# Substitutions in a nanobody against a KilAC domain protein

The target is a phage antirepressor KilAC domain-containing protein from Gammaproteobacteria, possibly just one domain of it.

Target sequence: PKAPKAAFVDHYVDVGTSKSLRETAKILKMPEKAMIERLIEDRLLFRQSGKLLPFASEKVKPLFTVKTGTAECGHNYTQTRVTAEGMRFIAEQYATELML

Starting nanobody: QVKLEESGGGLVQAGRSLRLSCAASEHDDSILYLGWFRQAPGKERESVAVISLVIDRPSYADSVKGRFTISRDNAKKTLYLQMNSLKPEDTAVYYCAASYSYSRIPDSWGQGTQVTVSS

Predicted complex (target, then binder):
């Protein structure tokens, strides 16, 4: 049967906005560092040049978006964000192990 | 949606082993999860073992951990459930299922195969 946590996530994120990794960890009540470590271990995210980026495979692409821009000081930035489907996946895959 | 067909069920003595197979009608790269579920008479259908095709990792119900192993042969389009140290409590109709959703809700089900474990 479907876990209550998955139903909870569907309710919160059905408005279709992406969330930062920190916001995702907060919404799912998971330790942020542990969540990120698992996403890297399971080859959903990787680090490149100090940035945390999603893999481009067909099954991973729908879970994340990448926001880019220029900060006020002129530096370019890249931020990986979690889609609604990403929230559902993370909740279903890691809740029993990571949720506080 | 993929069509699924289970085989390998039967009558087996407690303590023995049985291997279930689930043949897929076609190769479908859109499947995100494959799994085995079971339903005993008078009980609700429950998850037994599921493999995520997003991260290639199996998970198991507590009641079968250490005794059951899920695996697949991609070339043959076949999902397996190796069931060791069978108990009478494992008696149920076993179903193969596939999910196209990241929430792991099954979308396709096989017809089921009966497993009966006698004392």
């Amino acid at each position: 049967p479907k876990a209550p946590k998955a139903a909870f996530v569907d309710h919160y994120v059905d408005v279709g906005t992406s969330k930062s990794l920190r916001e995702t960890a907060k919404i799912l009540k998971m330790p942020e560092k542990a969540m990120i470590e698992r996403l890297i271990e399971d080859r959903l995210l990787f680090r490149q040049s100090g940035k945390l980026l999603p893999f481009a495979s067909e099954k991973v692409k729908p879970l994340f978006t990448v926001k880019t821009g220029t900060a006020e000081c002129g530096h370019n930035y890249t931020q990986t964000r979690v889609t609604a489907e990403g929230m559902r996946f993370i909740a279903e895959q890691y809740a029993t192990e990571l949720m506080l | 949606q993929v069509k699924l067909e289970e085989s390998g069920g039967g009558l087996v003595q407690a303590g023995r082993s049985l291997r279930l197979s689930c043949a897929a009608s076609e190769h479908d790269d859109s499947i995100l999860y494959l799994g085995w579920f079971r339903q005993a008479p008078g009980k609700e259908r429950e998850s037994v073992a599921v493999i995520s095709l997003v991260i290639d990792r199996p998970s198991y119900a507590d009641s079968v951990k250490g005794r059951f192993t899920i695996s697949r042969d991609n070339a043959k389009k076949t999902l397996y459930l190796q069931m060791n140290s069978l108990k009478p409590e494992d008696t149920a109709v076993y179903y193969c299922a596939a999910s196209y959703s990241y929430s792991r809700i099954p979308d396709s089900w096989g017809q089921g195969t009966q497993v009966t474990v006698s004392s």

The site is largely helical, including the target's Asp42, Leu63, Phe89 and Glu92, with Leu44 and Lys59 on loops. Numbering runs sequentially along each chain, without an antibody scheme. All structures and outcomes here are predictions, with no binding measurements behind them. Each step modifies the template, the best design so far.

## Step 1: Y102W

In CDR3, Tyr102 hydrogen-bonds to the target's Lys59 backbone and rests against Pro62, Leu63, Glu85 and Phe89. With tryptophan, predicted affinity falls sharply. No reliable pose emerges, perhaps because the indole is too bulky and lacks the hydroxyl.

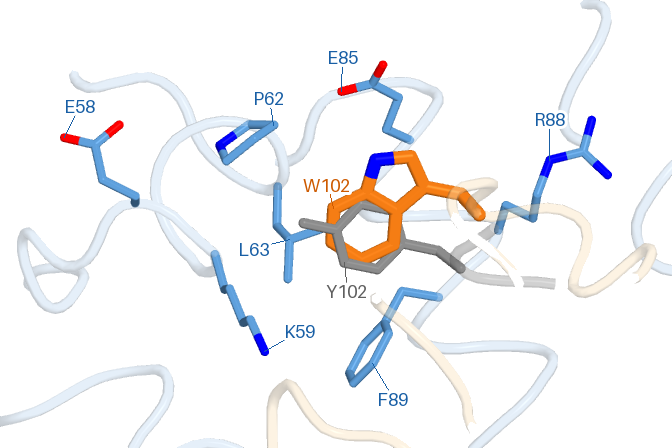
Y102W, with the old side chain gray, the new one orange and target residues, including Lys59, Leu63 and Phe89, blue. In every panel, a dashed line is a polar contact in that particular model; some don't hold up in repeat predictions, and the text doesn't count them.

## Step 2: R57K and S103D

Arg57 in CDR2 forms a salt bridge with the target's Asp42 but lies near the like-charged Arg38; Ser103 in CDR3 grazes the target's Glu92. The variant ranks higher and becomes the template. Lys57 lies against Asp42 and pairs with both it and Glu41, while Asp103 remains peripheral. Relief of the Arg38 repulsion may help, though neither substitution is isolated.

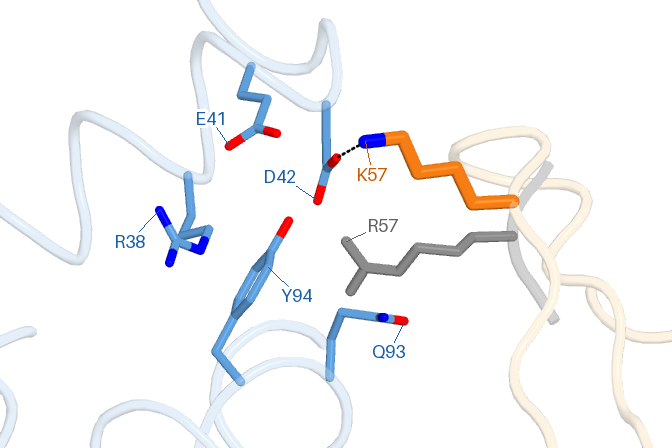
R57K beside the target's Arg38, Glu41 and Asp42.

## Step 3: L53W

Leu53 in CDR2 only brushes the target's Lys59. Predicted affinity decreases with tryptophan. The indole lies against Lys59, while the binder's Lys57 loses its packing against Asp42. The ring may be oversized, but the contacts give no clear explanation.

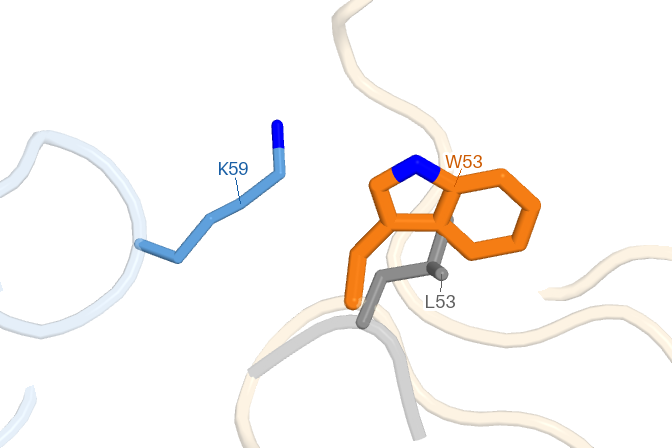
L53W and the target's Lys59.

## Step 4: D29Q, V54W and D103Q

Val54 in CDR2 sits against the target's Phe89, while Asp29 and Asp103 skim its Lys59 and Glu92, respectively. This combination ranks far lower and cannot be placed with confidence. Crowding by Trp54 is plausible, but two negative charges also disappear.

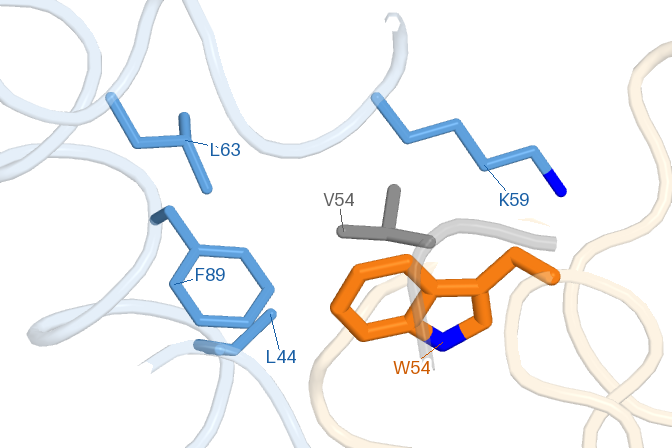
V54W among the target's Leu44, Lys59, Leu63 and Phe89.

## Step 5: Y33F and Y102H

Tyr33 in CDR1 lightly touches the target's Phe89, and Tyr102 links to its Lys59 backbone. The predicted effect is strongly negative. Phe33 meets Phe89 and the binder's Val54 reaches Lys59, while His102 keeps its predecessor's packing but hydrogen-bonds to Glu85 instead. The new contacts may not repay the lost backbone bond.

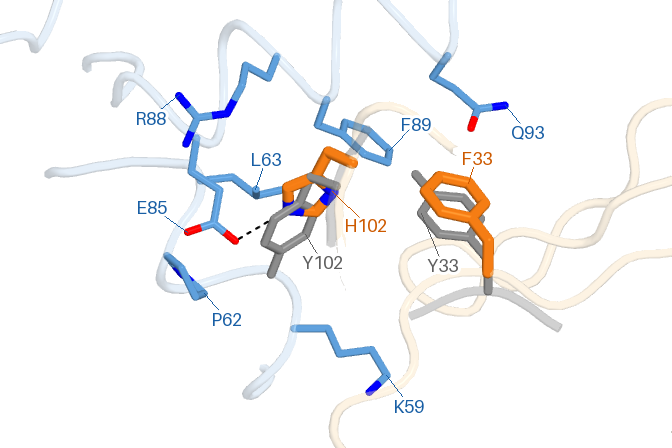
Y102H and Y33F near the target's Lys59, Glu85 and Phe89.

## Step 6: L53S

Serine replaces Leu53, with its marginal contact to the target's Lys59. The variant is expected to be a much weaker binder. Ser53 hydrogen-bonds to Lys59, but the pose moves and the binder's Lys57 no longer nestles against Asp42. Nonpolar bulk here probably matters more than an exposed hydrogen bond.

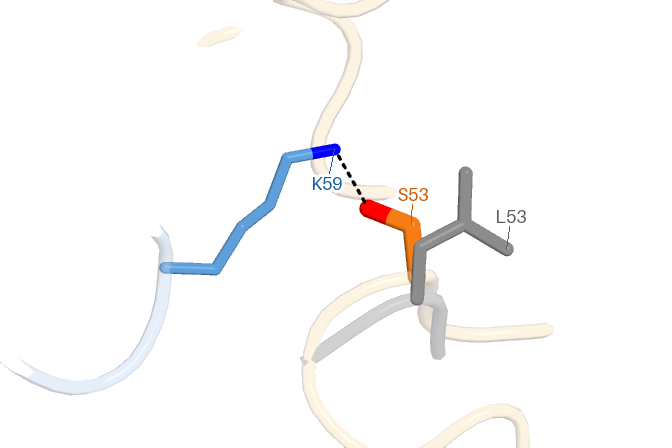
L53S next to the target's Lys59.

## Step 7: Y33W, L53Y and Y102K

Tyr33 and Leu53 lightly contact the target's Phe89 and Lys59, respectively, while Tyr102 engages both. Predicted affinity drops steeply, and the binding mode is unresolved. A charge in place of the ring beside the target's Leu63 and Phe89 is one likely cost.

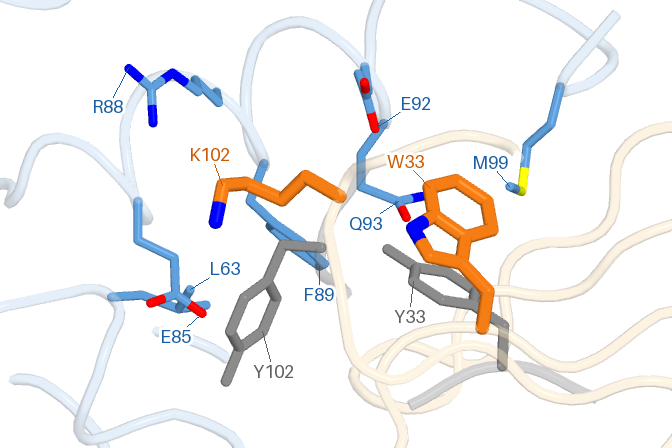
Y102K and Y33W near the target's Leu63, Glu85 and Phe89.

## Step 8: Y33I and R104I

Tyr33 grazes the target's Phe89, and Arg104 in CDR3 its Glu92 and Gln93. The double isoleucine variant ranks far lower, with no dependable pose. Such faint original contacts do not explain the loss; the branched side chains might disturb the loops.

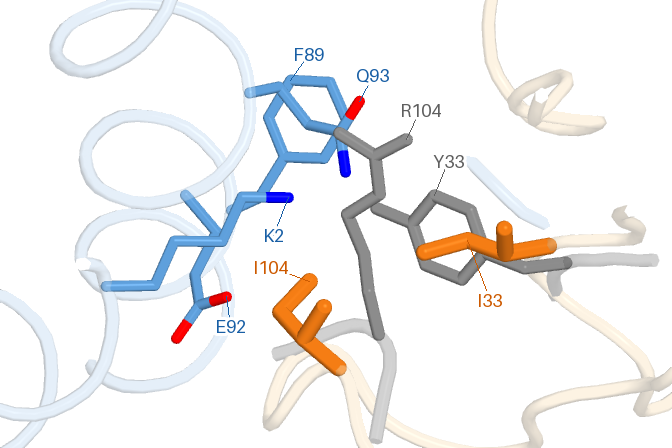
R104I and Y33I near the target's Phe89, Glu92 and Gln93.

## Step 9: L53F

Leu53, still at the margin of the target's Lys59, becomes phenylalanine. Predicted affinity rises, and this is the new template. Phe53 lies against Lys59, although the binder's Ile55 loses packing with Phe89 and Gln93, and Lys57 with Asp42. A phenyl ring may cover the lysine's aliphatic stem better than leucine does, without tryptophan's bulk.

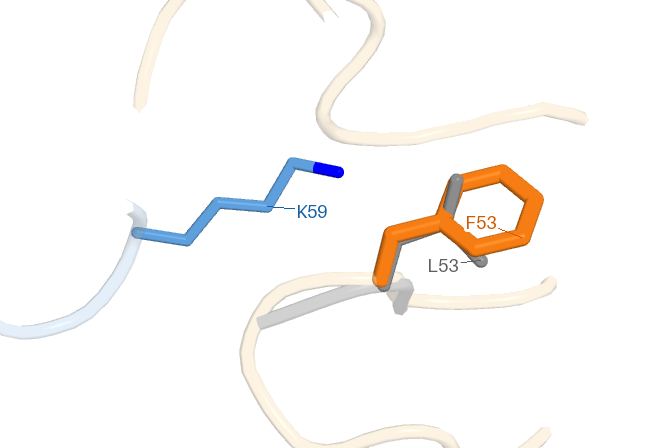
L53F alongside the target's Lys59.

## Step 10: V54I and Y102F

Val54 and Tyr102 both contact the target's Phe89, and Tyr102 also bonds to its Lys59 backbone. The pair ranks lower. Both replacements keep the Phe89 contact and Phe102 adds Pro62, but the hydrogen bond is gone. The missing hydroxyl is a likely cause, though Ile54 may contribute.

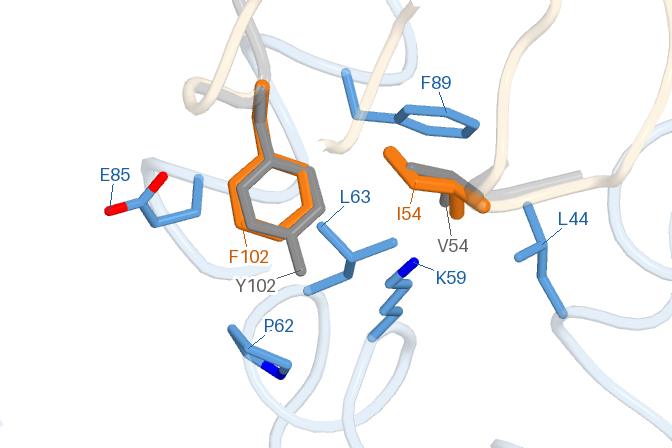
Y102F and V54I near the target's Lys59 and Phe89, with the old binder laid onto the new pose.

## Step 11: Y102F, D103S and R104G

Tyr102 holds the target's Lys59 backbone, Asp103 skims its Glu92, and Arg104 leans on that glutamate. Predicted affinity decreases greatly. Ser103 meets the target's Arg88 and Ile55 regains Gln93, but Gly104 makes no lasting contact. Both position 102 and the binder's Asp29 lose hydrogen bonds to Lys59, which may loosen the hold on that loop.

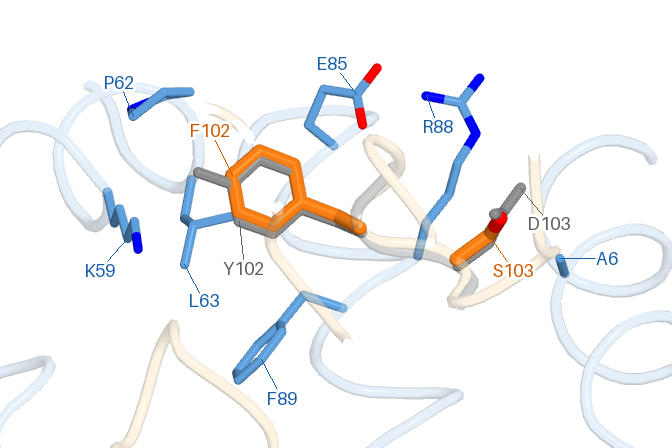
Y102F and D103S near the target's Lys59, Arg88 and Phe89, with the old binder laid onto the new pose.

## Step 12: I31T and K57R

Ile31 in CDR1 brushes the target's Lys59, and Lys57 pairs with its Asp42. A much weaker binder is predicted. Thr31 gains a backbone hydrogen bond to Lys59 and Ile55 recovers Gln93. Arg57 keeps the salt bridge but again approaches the target's Arg38, so repulsion may outweigh those gains.

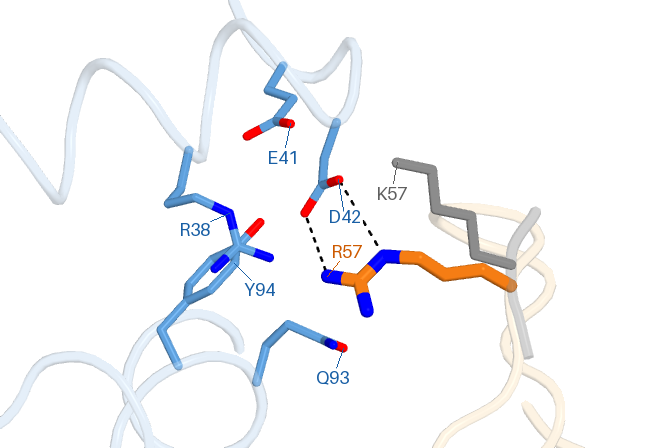
K57R by the target's Arg38, Glu41 and Asp42.

## Step 13: F53W, I55H and R104S

Phe53 covers the target's Lys59, Ile55 contacts its Asp42 and Leu44, and Arg104 its Glu92. The variant ranks far lower and has no trustworthy pose. Tryptophan at 53 was already unfavorable, and a polar histidine may suit Leu44 poorly, but the effects cannot be separated.

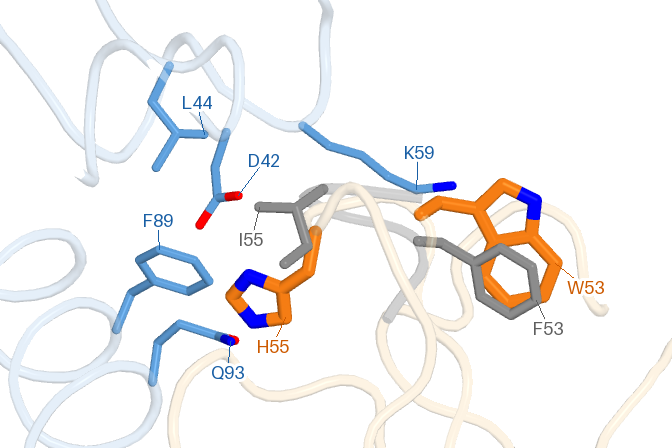
I55H and F53W near the target's Asp42, Leu44 and Lys59, with the variant laid onto the earlier pose.

## Step 14: D29I, S52T and F53D

Asp29 makes a backbone hydrogen bond to the target's Lys59, Phe53 rests on that lysine, and Ser52 grazes the target's Gln93. The predicted effect is heavily negative, leaving the pose uncertain. Losing nonpolar bulk at 53 may contribute, as suspected with serine.

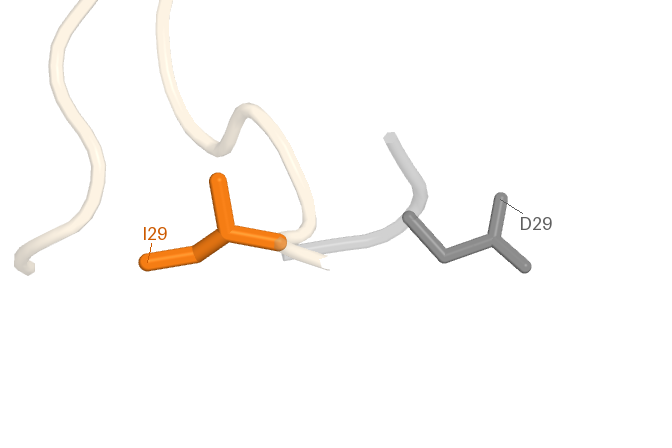
D29I, with the variant laid onto the earlier pose and no target residue near enough to draw.

## Step 15: K57R and Y102F

Lys57 pairs with the target's Asp42, and Tyr102 bonds to its Lys59 backbone. Predicted affinity falls a long way. The nanobody shifts, with Phe102 reaching Pro62 and Ile55 reaching Gln93. Arg57 keeps its salt bridge, but the Arg38 repulsion and the lost Lys59 bond probably both hurt.

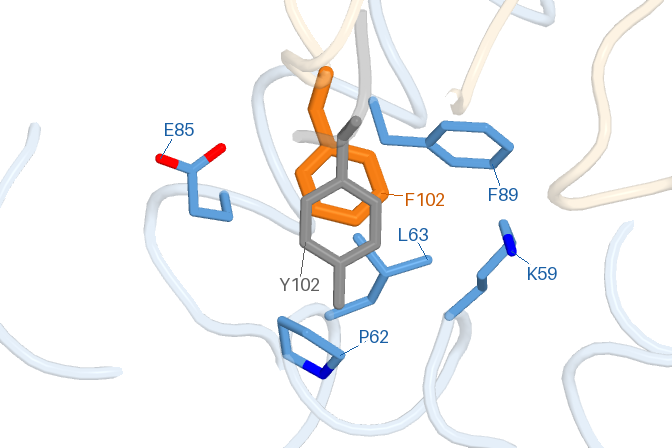
Y102F among the target's Lys59, Pro62, Leu63 and Phe89.

## Step 16: Y33K, P58A and R104G

Tyr33 skims the target's Phe89 and Gln93, Arg104 rests on its Glu92, and the binder's Pro58 has no persistent contact. Predicted affinity increases, making this the template. Lys33 forms a salt bridge with Glu92, which Gly104 only grazes, and Ala58 stays off the interface. Ile55 regains Phe89 and Gln93, and Tyr102 regains Pro62. Glycine may make room for the new ion pair, though no substitution is tested alone.

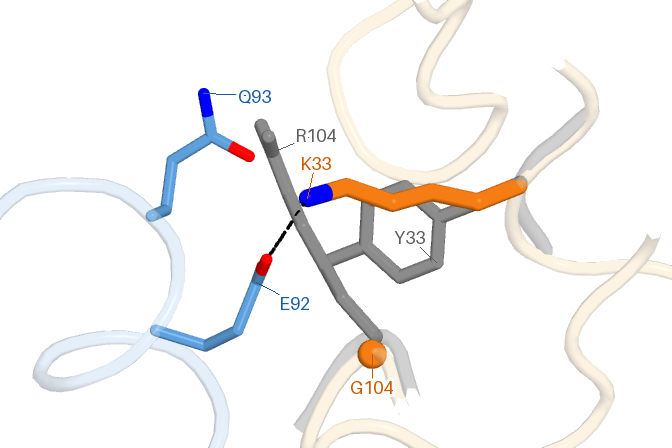
Y33K and R104G near the target's Glu92 and Gln93, with the old binder laid onto the new pose.

## Step 17: K33E, F53L and A58T

Lys33 pairs with the target's Glu92, Phe53 covers its Lys59, and Ala58 has no steady partner. This variant ranks far lower, without a credible pose. Glu33 would probably repel Glu92, and leucine gives up the ring favored earlier.

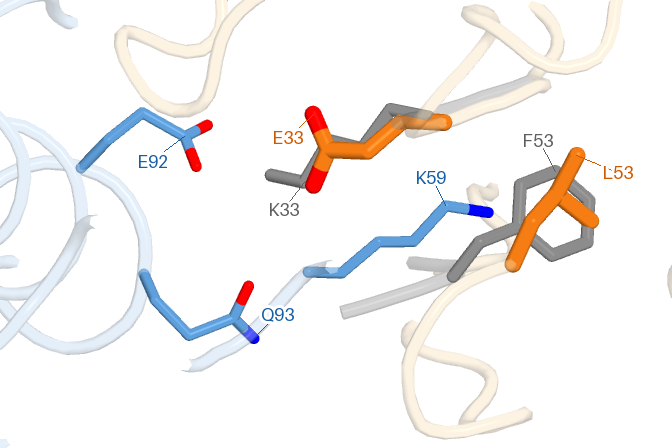
K33E and F53L near the target's Lys59 and Glu92, with the variant laid onto the earlier pose.

## Step 18: L32R and G104R

Leu32 in CDR1 lies against the target's Lys59, and Gly104 just reaches its Glu92. With two arginines, the design is expected to bind much more weakly, and no pose is well defined. Arg32 may repel Lys59, while Arg104 could now compete with the binder's Lys33 for Glu92.

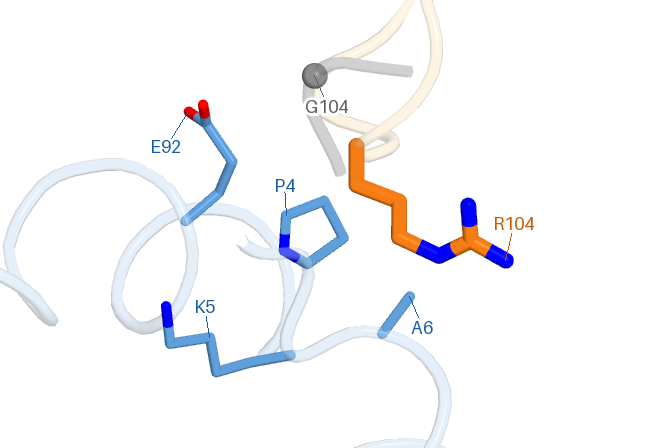
G104R near the target's Lys5, Ala6 and Glu92, with the variant laid onto the earlier pose.

## Step 19: S52K

Ser52 in CDR2 lightly contacts the target's Phe89 and Gln93. Lysine lowers predicted affinity sharply, and the complex cannot be modelled reliably. There is probably too little room for a long, charged side chain.

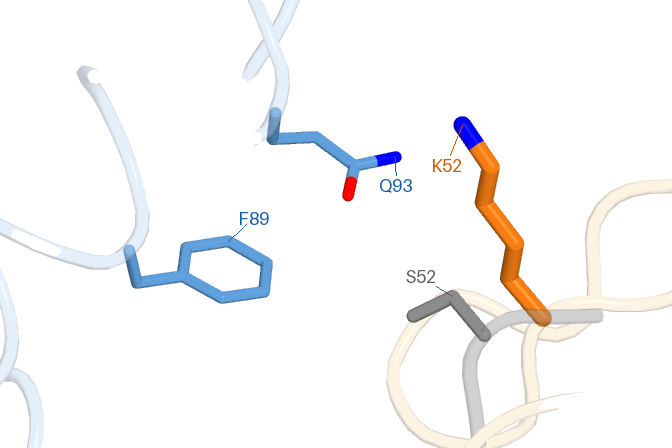
S52K beside the target's Phe89 and Gln93.

## The final design and what the target favors

The best design comes from step 16 and carries Y33K, L53F, R57K, P58A, S103D and R104G. It ranks far above the starting nanobody, with a confidently predicted interface.

Final sequence: QVKLEESGGGLVQAGRSLRLSCAASEHDDSILKLGWFRQAPGKERESVAVISFVIDKASYADSVKGRFTISRDNAKKTLYLQMNSLKPEDTAVYYCAASYSYDGIPDSWGQGTQVTVSS

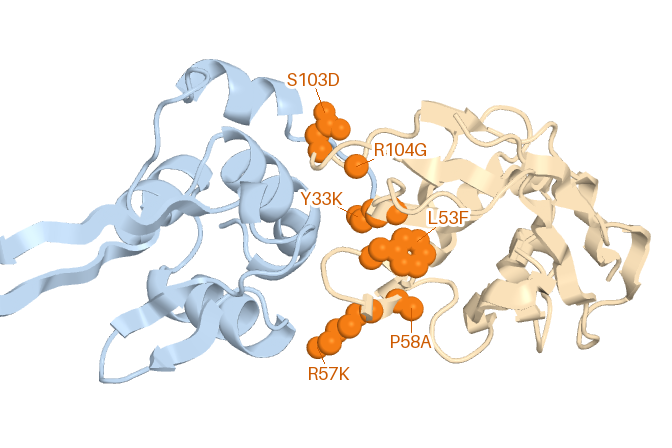
The final complex, with the target pale blue, the binder pale orange and side chains differing from the start as orange spheres.

The predictions favor a nonpolar center with well-placed charges around it. Tyr102 supplies a ring against the target's Pro62, Leu63, Glu85 and Phe89, plus a hydrogen bond to the Lys59 backbone; every variant replacing it ranks lower. The binder's Val54 and Ile55 provide compact aliphatic contacts with Phe89, and Ile55 also with Leu44. The target's Lys59 is held by Leu32, a backbone hydrogen bond from Asp29, and position 53, where phenylalanine outranks leucine, tryptophan and serine.

At the edges, the favored designs have lysines at 33 and 57 opposite the target's Glu92 and Asp42, Asp103 against its Arg88, and glycine at 104 once Lys33 is present, though these preferences come from combined substitutions. The models argue against lysine at 52 and tryptophan at 53 or 102. Less directly, they discourage like charges facing the target: arginine at 57 near Arg38, arginine at 32 near Lys59, and glutamate at 33 near Glu92.